Client: The target is 1,6-anhydro-N-acetylmuramyl-L-alanine amidase AmpD: MQFDPQSGWCQGVSHCPSPNFNARPEGTLVSLLVIHNISLPPGQFGTGKVQCFFQNRLDANEHPYFESIAAMTVSAHFLIERDGSVFQFVSCNERAWHAGVSLFDGRDNCNDFSIGIELEGTDDEPYSDAQYAALGELARQLLSAYPGITADRIRGHSDIAPGRKTDPGPAFDWPRFLASLDSPKESA

The starting nanobody is: EVQLVESGGGLVKPGGSLRLSCAASGFTISDYSMAWFRQAPGKEREFVSAIHINGRINYADSVKGRFTISRDNAKNSLYLQMNSLRAEDTAVYYCARIPPDATLREWLKFAYWGQGTLVTVSS

In silico complex, binder last:
């Protein structure tokens, strides 16, 4: 994969454009990376339903959980599925709608200045080796493209929305991920 | 300061129509998701309709086909056109700026609310 900072799109990944974005406030520097998890239905993987959700195509009638969320209008910049497949929905130069009610470093509305990466997973199930490899490669390129994202400005959704959100959960290996940011790319 | 001021409520006969307005100040309406809620006496505040930043619209099942949400960015205003009104539509109607990318419960907890405008549907 190769990130293009001009367009804000990553080459060599699947592009799945979402309509759920807007411009970042004028003069805003991207300065926060937020790690999420998602699975639709909960605990099920590889269903294609996360892509449907971020594109307003989720069918409320397919599952009881979908009835509760299908009206939500949300997106992230990226999804990393269990097999390490990367999808991009929104240019990183644009504002995706992933953080919700949030606060970081005294600033609310974290969507304004952040990039959101969804890991297909749950709070309690280990993430795959393929997901850590793809996340590490993607994050290294994003940090290079957005120097405002320093190591202390990489957070879980739970960190910017405490008491409201729990993801990426205790199953996410923060030491492993953060160490990969200083490492050479792993062989495929 | 964020302010939302509803107007256009009143008394109307069943089958009639009414148009609610919400004038917003202290923020640019097109930068936020906006909603209408209503509250009948003795009942909880309930969702009516939302219009999101990108123009996506949601309606509660009870009002689909009868109510239309819209906004006018030049006037910084939100509207609710209510047609084929029924007695069960009687309520105080509230304009709301809703938090981004959130559930209905989070909207109820974290929205910025107007003062409300009363709609009475009776013979």
């Amino acid at each position: 994969m190769q990130f293009d900072p001009q367009s804000g799109w990553c080459q060599g990944v699947s592009h799945c454009p979402s309509p759920n974005f807007n411009a970042r406030p004028e003069g805003t520097l991207v300065s926060l990376l937020v790690i999420h998890n998602i699975s639709l239905p909960p605990g099920q993987f590889g269903t294609g339903k996360v892509q449907c959700f971020f594109q307003n195509r989720l069918d409320a009638n397919e599952h009881p959980y979908f009835e509760s969320i299908a009206a939500m209008t949300v997106s992230a910049h990226f999804l990393i599925e269990r097999d390490g497949s990367v999808f991009q929905f929104v240019s990183c130069n644009e504002r995706a709608w992933h953080a919700g009610v949030s606060l970081f470093d005294g600033r609310d509305n974290c969507n304004d200045f952040s990039i959101g990466i969804e890991l297909e997973g749950t709070d309690d199930e280990p993430y795959s080796d393929a997901q850590y490899a793809a996340l590490g490669e993607l994050a290294r390129q994003l940090l290079s493209a957005y120097p405002g994202i320093t190591a202390d400005r990489i957070r879980g959704h739970s960190d910017i929305a405490p008491g409201r959100k729990t993801d990426p959960g205790p199953a996410f290996d923060w030491p492993r991920f953060l160490a990969s940011l200083d490492s050479p790319k792993e062989s495929a | 300061e964020v302010q939302l001021v509803e107007s256009g409520g009143g008394l109307v006969k069943p089958g009639g129509s009414l148009r609610l307005s919400c004038a917003a100040s202290g923020f640019t309406i097109s930068d936020y998701s906006m909603a209408w809620f209503r509250q009948a006496p003795g009942k909880e505040r309930e969702f009516v309709s939302a219009i999101h930043i990108n123009g996506r619209i949601n309606y509660a099942d009870s009002v689909k086909g009868r109510f239309t949400i819209s906004r006018d960015n030049a006037k910084n205003s939100l509207y609710l056109q209510m047609n084929s009104l029924r007695a069960e539509d009687t309520a105080v109607y509230y304009c709301a700026r809703i938090p981004p990318d959130a559930t209905l419960r989070e909207w109820l907890k974290f929205a910025y609310w107007g003062q409300g405008t009363l709609v009475t549907v009776s013979s």

Consultant: Every structure and binding outcome discussed here is computed, not measured.

Client: Does the Pro100Asn mutant hold on to the target more tightly?

Consultant: Seemingly not; its predicted grip loosens. In CDR3, Pro100 only grazes the target, while asparagine rests against target Trp97. Neighbouring binder Asp101 gains a salt bridge to target Arg164 but loses contacts with Val74, Trp97 and His98, a trade that may explain the setback.

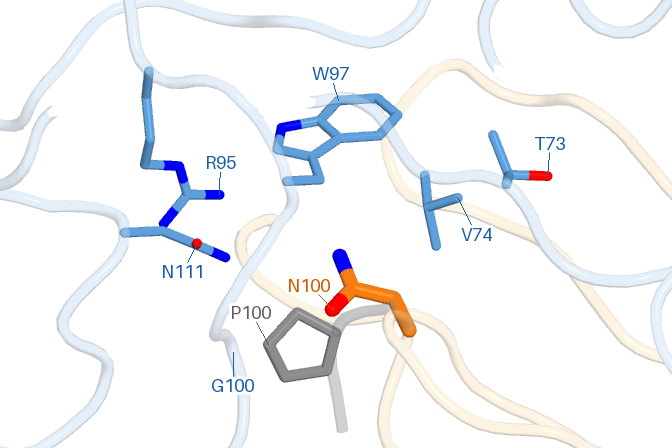
Pro100Asn, with the old side chain gray, the new one orange and target residues, including Trp97 and Asn111, blue. In every panel, a dashed line is a polar contact in that particular model; the discussion ignores those that don't recur across predictions.

Client: If Asn54Phe and Asp101Trp are made together, does binding suffer?

Consultant: Yes, predicted binding suffers badly. Asn54 in CDR2 hydrogen-bonds to target Asn20 and the Pro19 backbone. Binder Asp101 bonds to target Asn111 and the backbone of His98, Ala99 and Gly100. Bulky aromatics probably cannot reproduce these polar networks, but the mutant has no reliable placement, and neither substitution can be blamed alone.

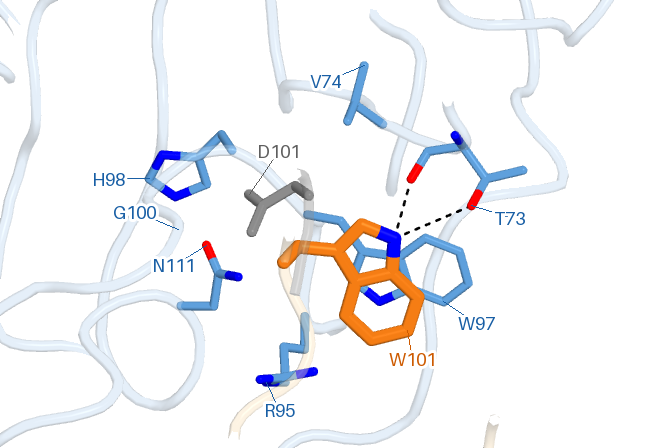
Asp101Trp beside target Trp97, His98, Gly100 and Asn111.

Client: What's the verdict on Arg56Ser with Glu106Arg?

Consultant: Unfavourable, with much weaker predicted binding. Arg56 in CDR2 hydrogen-bonds to the target's Asn56, Thr73 and backbone from Ala70 to Met72, while Glu106 in CDR3 forms a salt bridge with target Arg164. No dependable complex emerges. Serine is presumably too short, and the new arginine could repel Arg164.

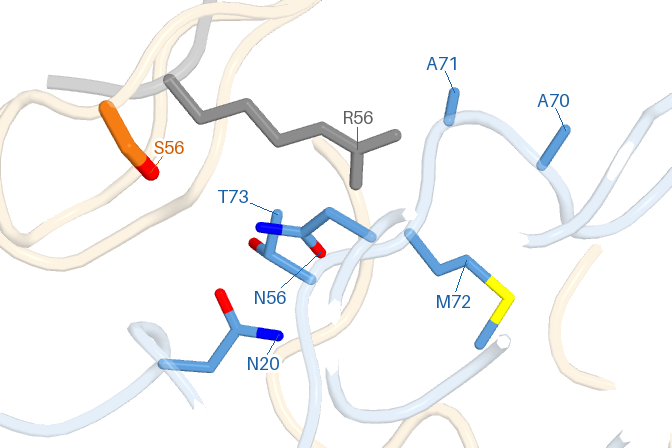
Arg56Ser beside target Asn56 and Ala70 through Thr73.

Client: Does Phe110Tyr render the binder less effective?

Consultant: No; about equally effective, as modelled. Either ring at this CDR3 position lies against target Val101, so the added hydroxyl seems tolerated. Tyrosine also reaches target Arg164 without evident benefit, and the starting design remains the current lead.

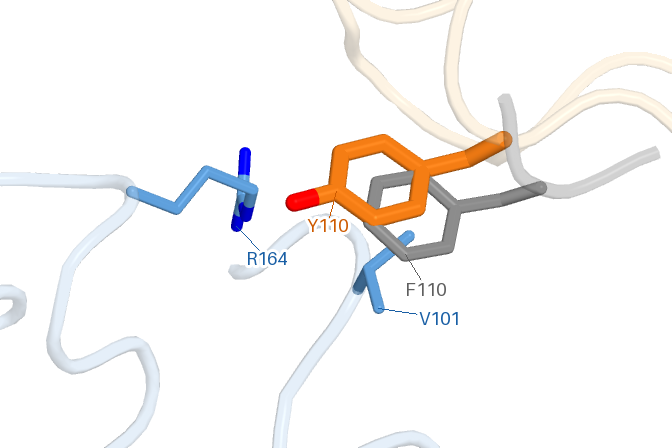
Phe110Tyr beside target Val101 and Arg164.

Client: Does Asp101Leu give a tighter hold?

Consultant: Seemingly not; the predicted grip loosens drastically, leaving no credible bound arrangement. Leucine is fairly close to aspartate in size, but its side chain cannot hydrogen-bond. This single substitution suggests that the bonds to target Asn111 and the His98 to Gly100 loop are an anchor.

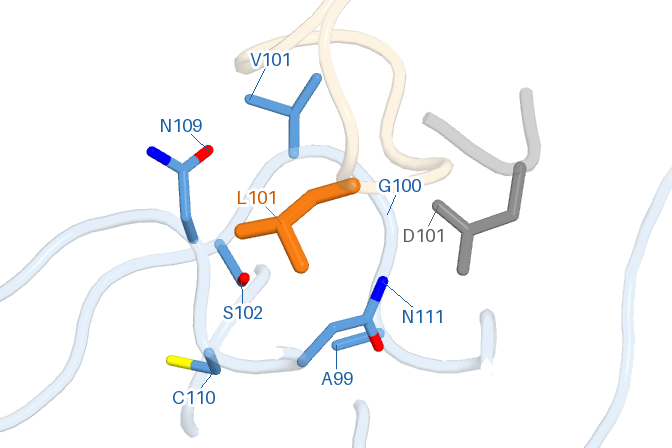
Asp101Leu overlaid on the earlier design's pose, near target Ala99, Gly100 and Asn111.

Client: Would binding suffer with Pro100Gln plus Asp101Trp?

Consultant: Yes, it is expected to. Unlike the lightly touching proline, Gln100 sits against target Trp97 and bonds to Asn111. Binder Trp101 reaches target Ile38, Phe53 and Phe54, but aspartate's bonds to Ala99, Gly100 and Asn111 disappear. So do the binder's Glu106 salt bridge and its Phe110 contact with target Val101. The extra packing apparently cannot compensate.

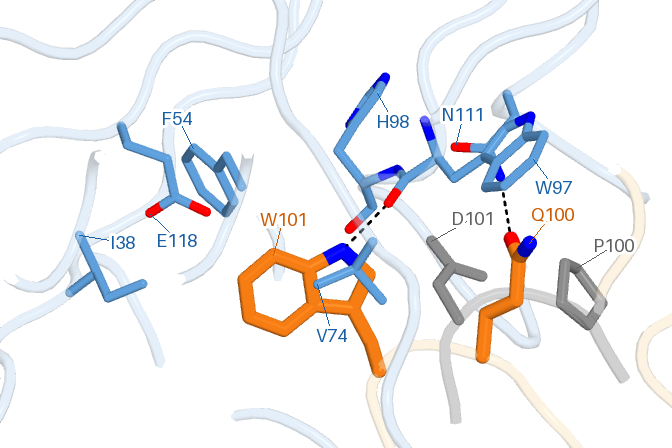
Pro100Gln and Asp101Trp among target Ile38, Phe54, Trp97 and Asn111.

Client: What's the verdict on Ala102Pro with Phe110Tyr?

Consultant: Strongly unfavourable: predicted binding is far weaker, with no trustworthy placement. Ala102 in CDR3 only brushes target Met72. Because Phe110Tyr alone is neutral, proline is the likelier cause, perhaps by constraining the backbone next to binder Asp101.

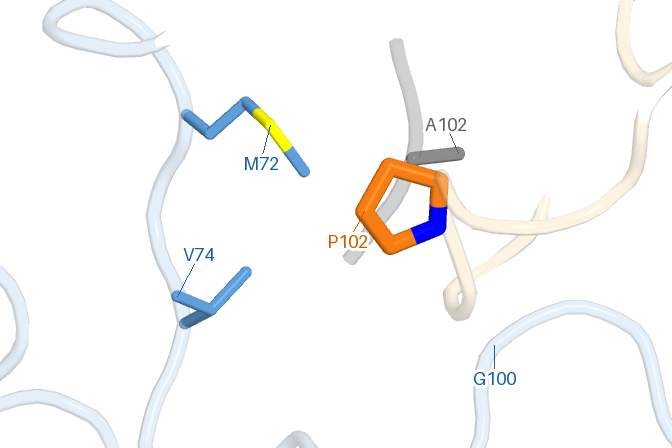
Ala102Pro overlaid on the earlier design's pose, near target Met72, Val74 and Gly100.

Client: Do Asp101Leu and Glu106Trp make the binder less effective?

Consultant: Yes, far less effective in the prediction, which settles on no convincing complex. The pair removes both the carboxylate that bonds to the target's His98 to Gly100 loop and the one that pairs with its Arg164. Asp101Leu is already very damaging alone, so the tryptophan's effect is unclear.

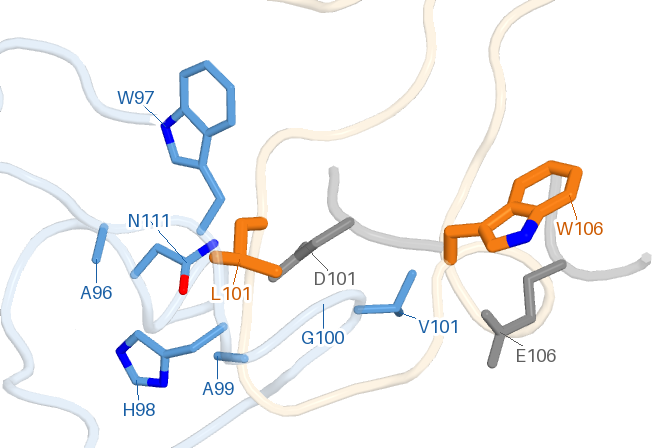
Asp101Leu and Glu106Trp overlaid on the earlier design's pose, with target Trp97, His98 and Asn111.

Client: Does the Ala102Leu mutant hold on more tightly?

Consultant: Seemingly yes, by a large predicted margin. Where alanine just skims target Met72, leucine nestles against target Arg164, which binder Phe110 now contacts too. Arginine has a hydrocarbon stem beneath its charged tip, and a longer nonpolar side chain plausibly helps cover it. This mutant becomes the current lead.

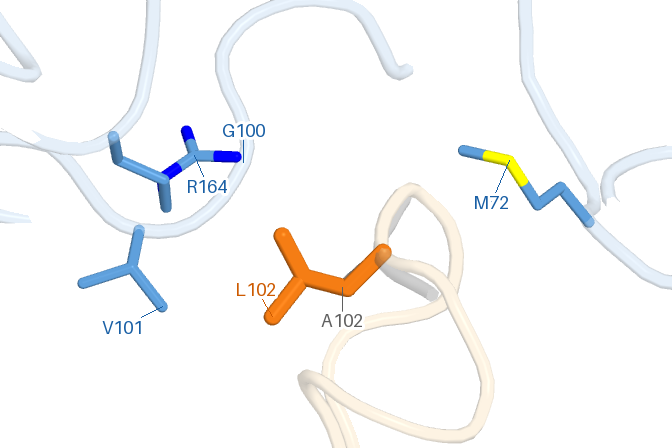
Ala102Leu among target Met72, Gly100, Val101 and Arg164.

Client: If Ile53Val and Asn58Thr are added, does binding suffer?

Consultant: No, it is predicted to hold steady. In CDR2, valine keeps isoleucine's packing against target Asn22 and Trp97, and threonine gives up only faint contact with target Ala71 and Thr73. Binder Leu102 shifts from target Arg164 to Val101, so its benefit may not depend on Arg164 alone. Neither substitution is kept.

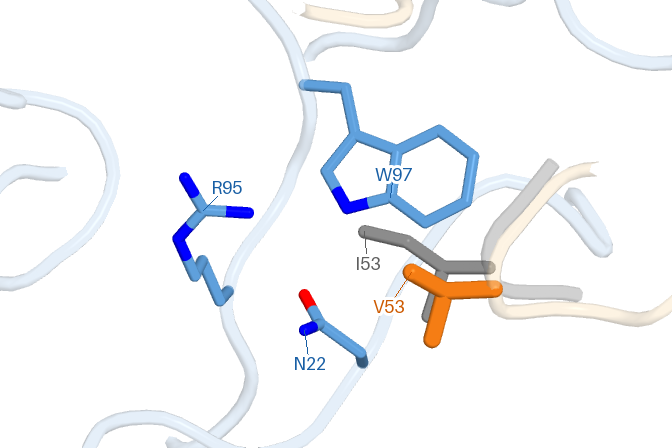
Ile53Val beside target Asn22, Arg95 and Trp97.

Client: What's the verdict on Asn58Tyr?

Consultant: Unfavourable, with weaker computed binding. Tyrosine turns a glancing contact into packing against target Ala70 and Ala71, and binder His52, Leu104 and Trp107 also engage Ala71. However, two hydrogen bonds go: binder Arg56 to target Asn56, and the backbone bond from binder Pro100 to target Thr73. Those losses may outweigh the gains.

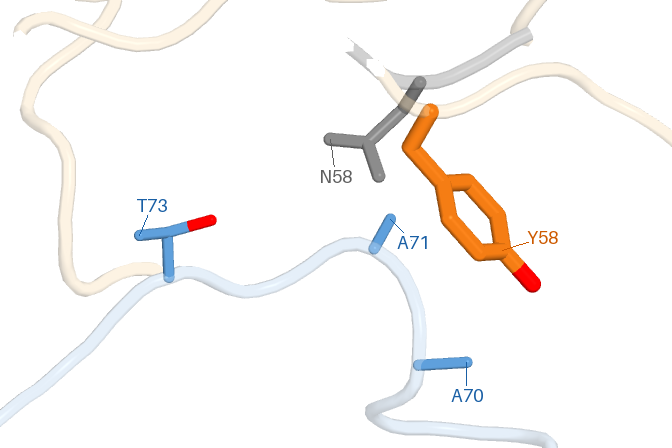
Asn58Tyr beside target Ala70, Ala71 and Thr73.

Client: Do Ile53Gln and Leu102Val render the binder less effective?

Consultant: Yes, much less effective as modelled, and its position on the target becomes uncertain. Glutamine puts a polar group where isoleucine meets target Asn22 and Trp97, while the shorter valine may lack leucine's reach toward target Arg164. Either or both could be responsible.

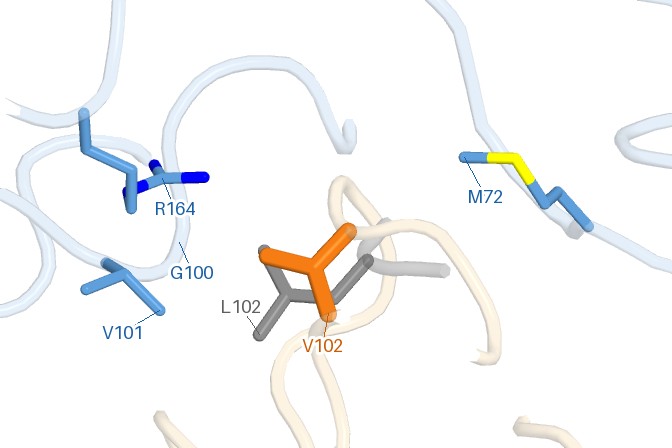
Leu102Val among target Met72, Gly100, Val101 and Arg164.

Client: Does Pro100Lys tighten the hold?

Consultant: Seemingly not; the expected grip is far looser. In the current lead, Pro100 leans on target Trp97 and shares a backbone hydrogen bond with Thr73. A flexible, charged lysine might unsettle this part of CDR3, though there is no reliable complex to confirm that.

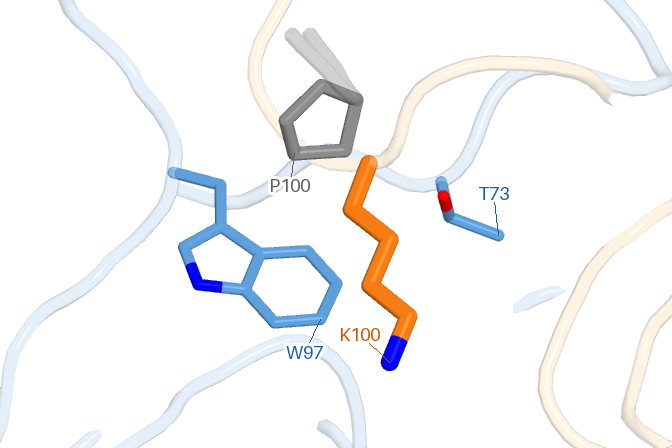
Pro100Lys beside target Thr73 and Trp97.

Client: Would binding suffer with Ile29Phe and Asn58Tyr together?

Consultant: No, predicted binding actually improves, making this the current lead. Tyr58 again meets target Ala70 and Ala71, with the same added contacts around Ala71. Binder Arg56 still loses its bond to target Asn56, but Pro100 keeps its backbone bond to target Thr73.

Since Asn58Tyr alone ranks worse, Ile29Phe makes the difference here. Yet neither residue at this CDR1 position steadily touches the target. The effect may be indirect, through loop shape, and whether it needs Tyr58 is unknown.

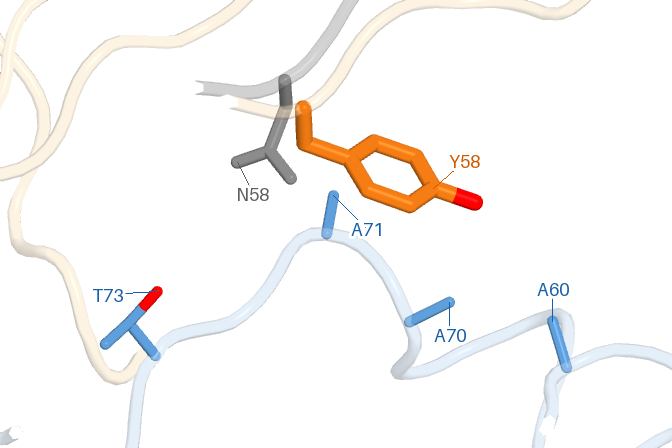
Asn58Tyr with target Ala60, Ala70, Ala71 and Thr73.

Client: What's the verdict on Pro100Asn in this background?

Consultant: Neutral. Predicted binding is essentially unchanged, so proline stays. Asparagine preserves the contacts with target Thr73 and Trp97 and adds a bond to the Thr73 backbone, while binder Asp101 loses its bond to target Ala99. The same substitution hurts the starting design, so its effect appears to depend on context.

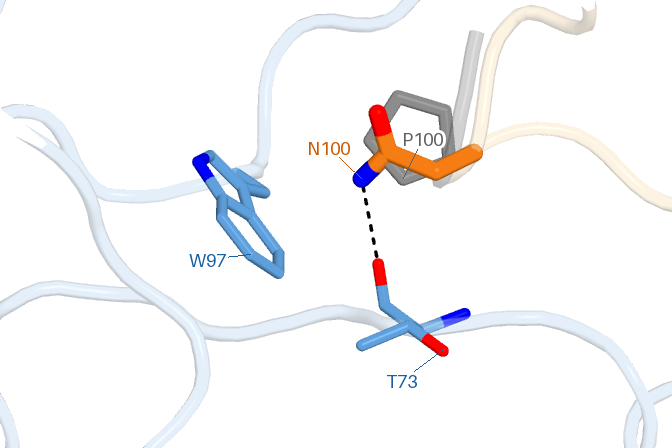
Pro100Asn beside target Thr73 and Trp97.

Client: Which design ranks highest overall?

Consultant: The one carrying Ile29Phe, Asn58Tyr and Ala102Leu, which has a confidently modelled interface and far better predicted binding than the start: EVQLVESGGGLVKPGGSLRLSCAASGFTFSDYSMAWFRQAPGKEREFVSAIHINGRIYYADSVKGRFTISRDNAKNSLYLQMNSLRAEDTAVYYCARIPPDLTLREWLKFAYWGQGTLVTVSS

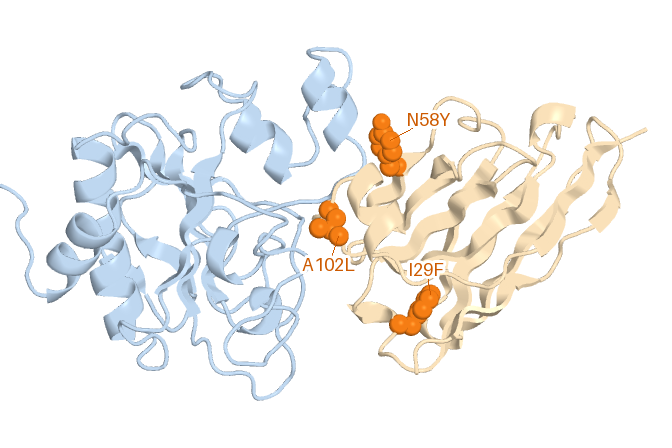
The final complex, with the target pale blue, the binder pale orange and Ile29Phe, Asn58Tyr and Ala102Leu as orange spheres.

Client: What does this target want from a binder?

Consultant: The predictions favour hydrogen bonds to its loop backbones, surrounded by nonpolar packing. In CDR3, that means Asp101 facing target His98 to Gly100 and Asn111, leucine at 102 near target Gly100 and Arg164, and phenylalanine or tyrosine at 110 against target Val101.

In CDR2, they favour isoleucine or valine at 53 against target Trp97, with Tyr58 welcome when accompanied by Phe29. The binder's Asn54, Arg56 and Glu106 supply polar contacts that look worth keeping, although the evidence comes only from paired substitutions.

They argue against leucine or tryptophan at 101, lysine at 100 and probably proline at 102, and against gaining packing at the cost of the CDR3 hydrogen bonds.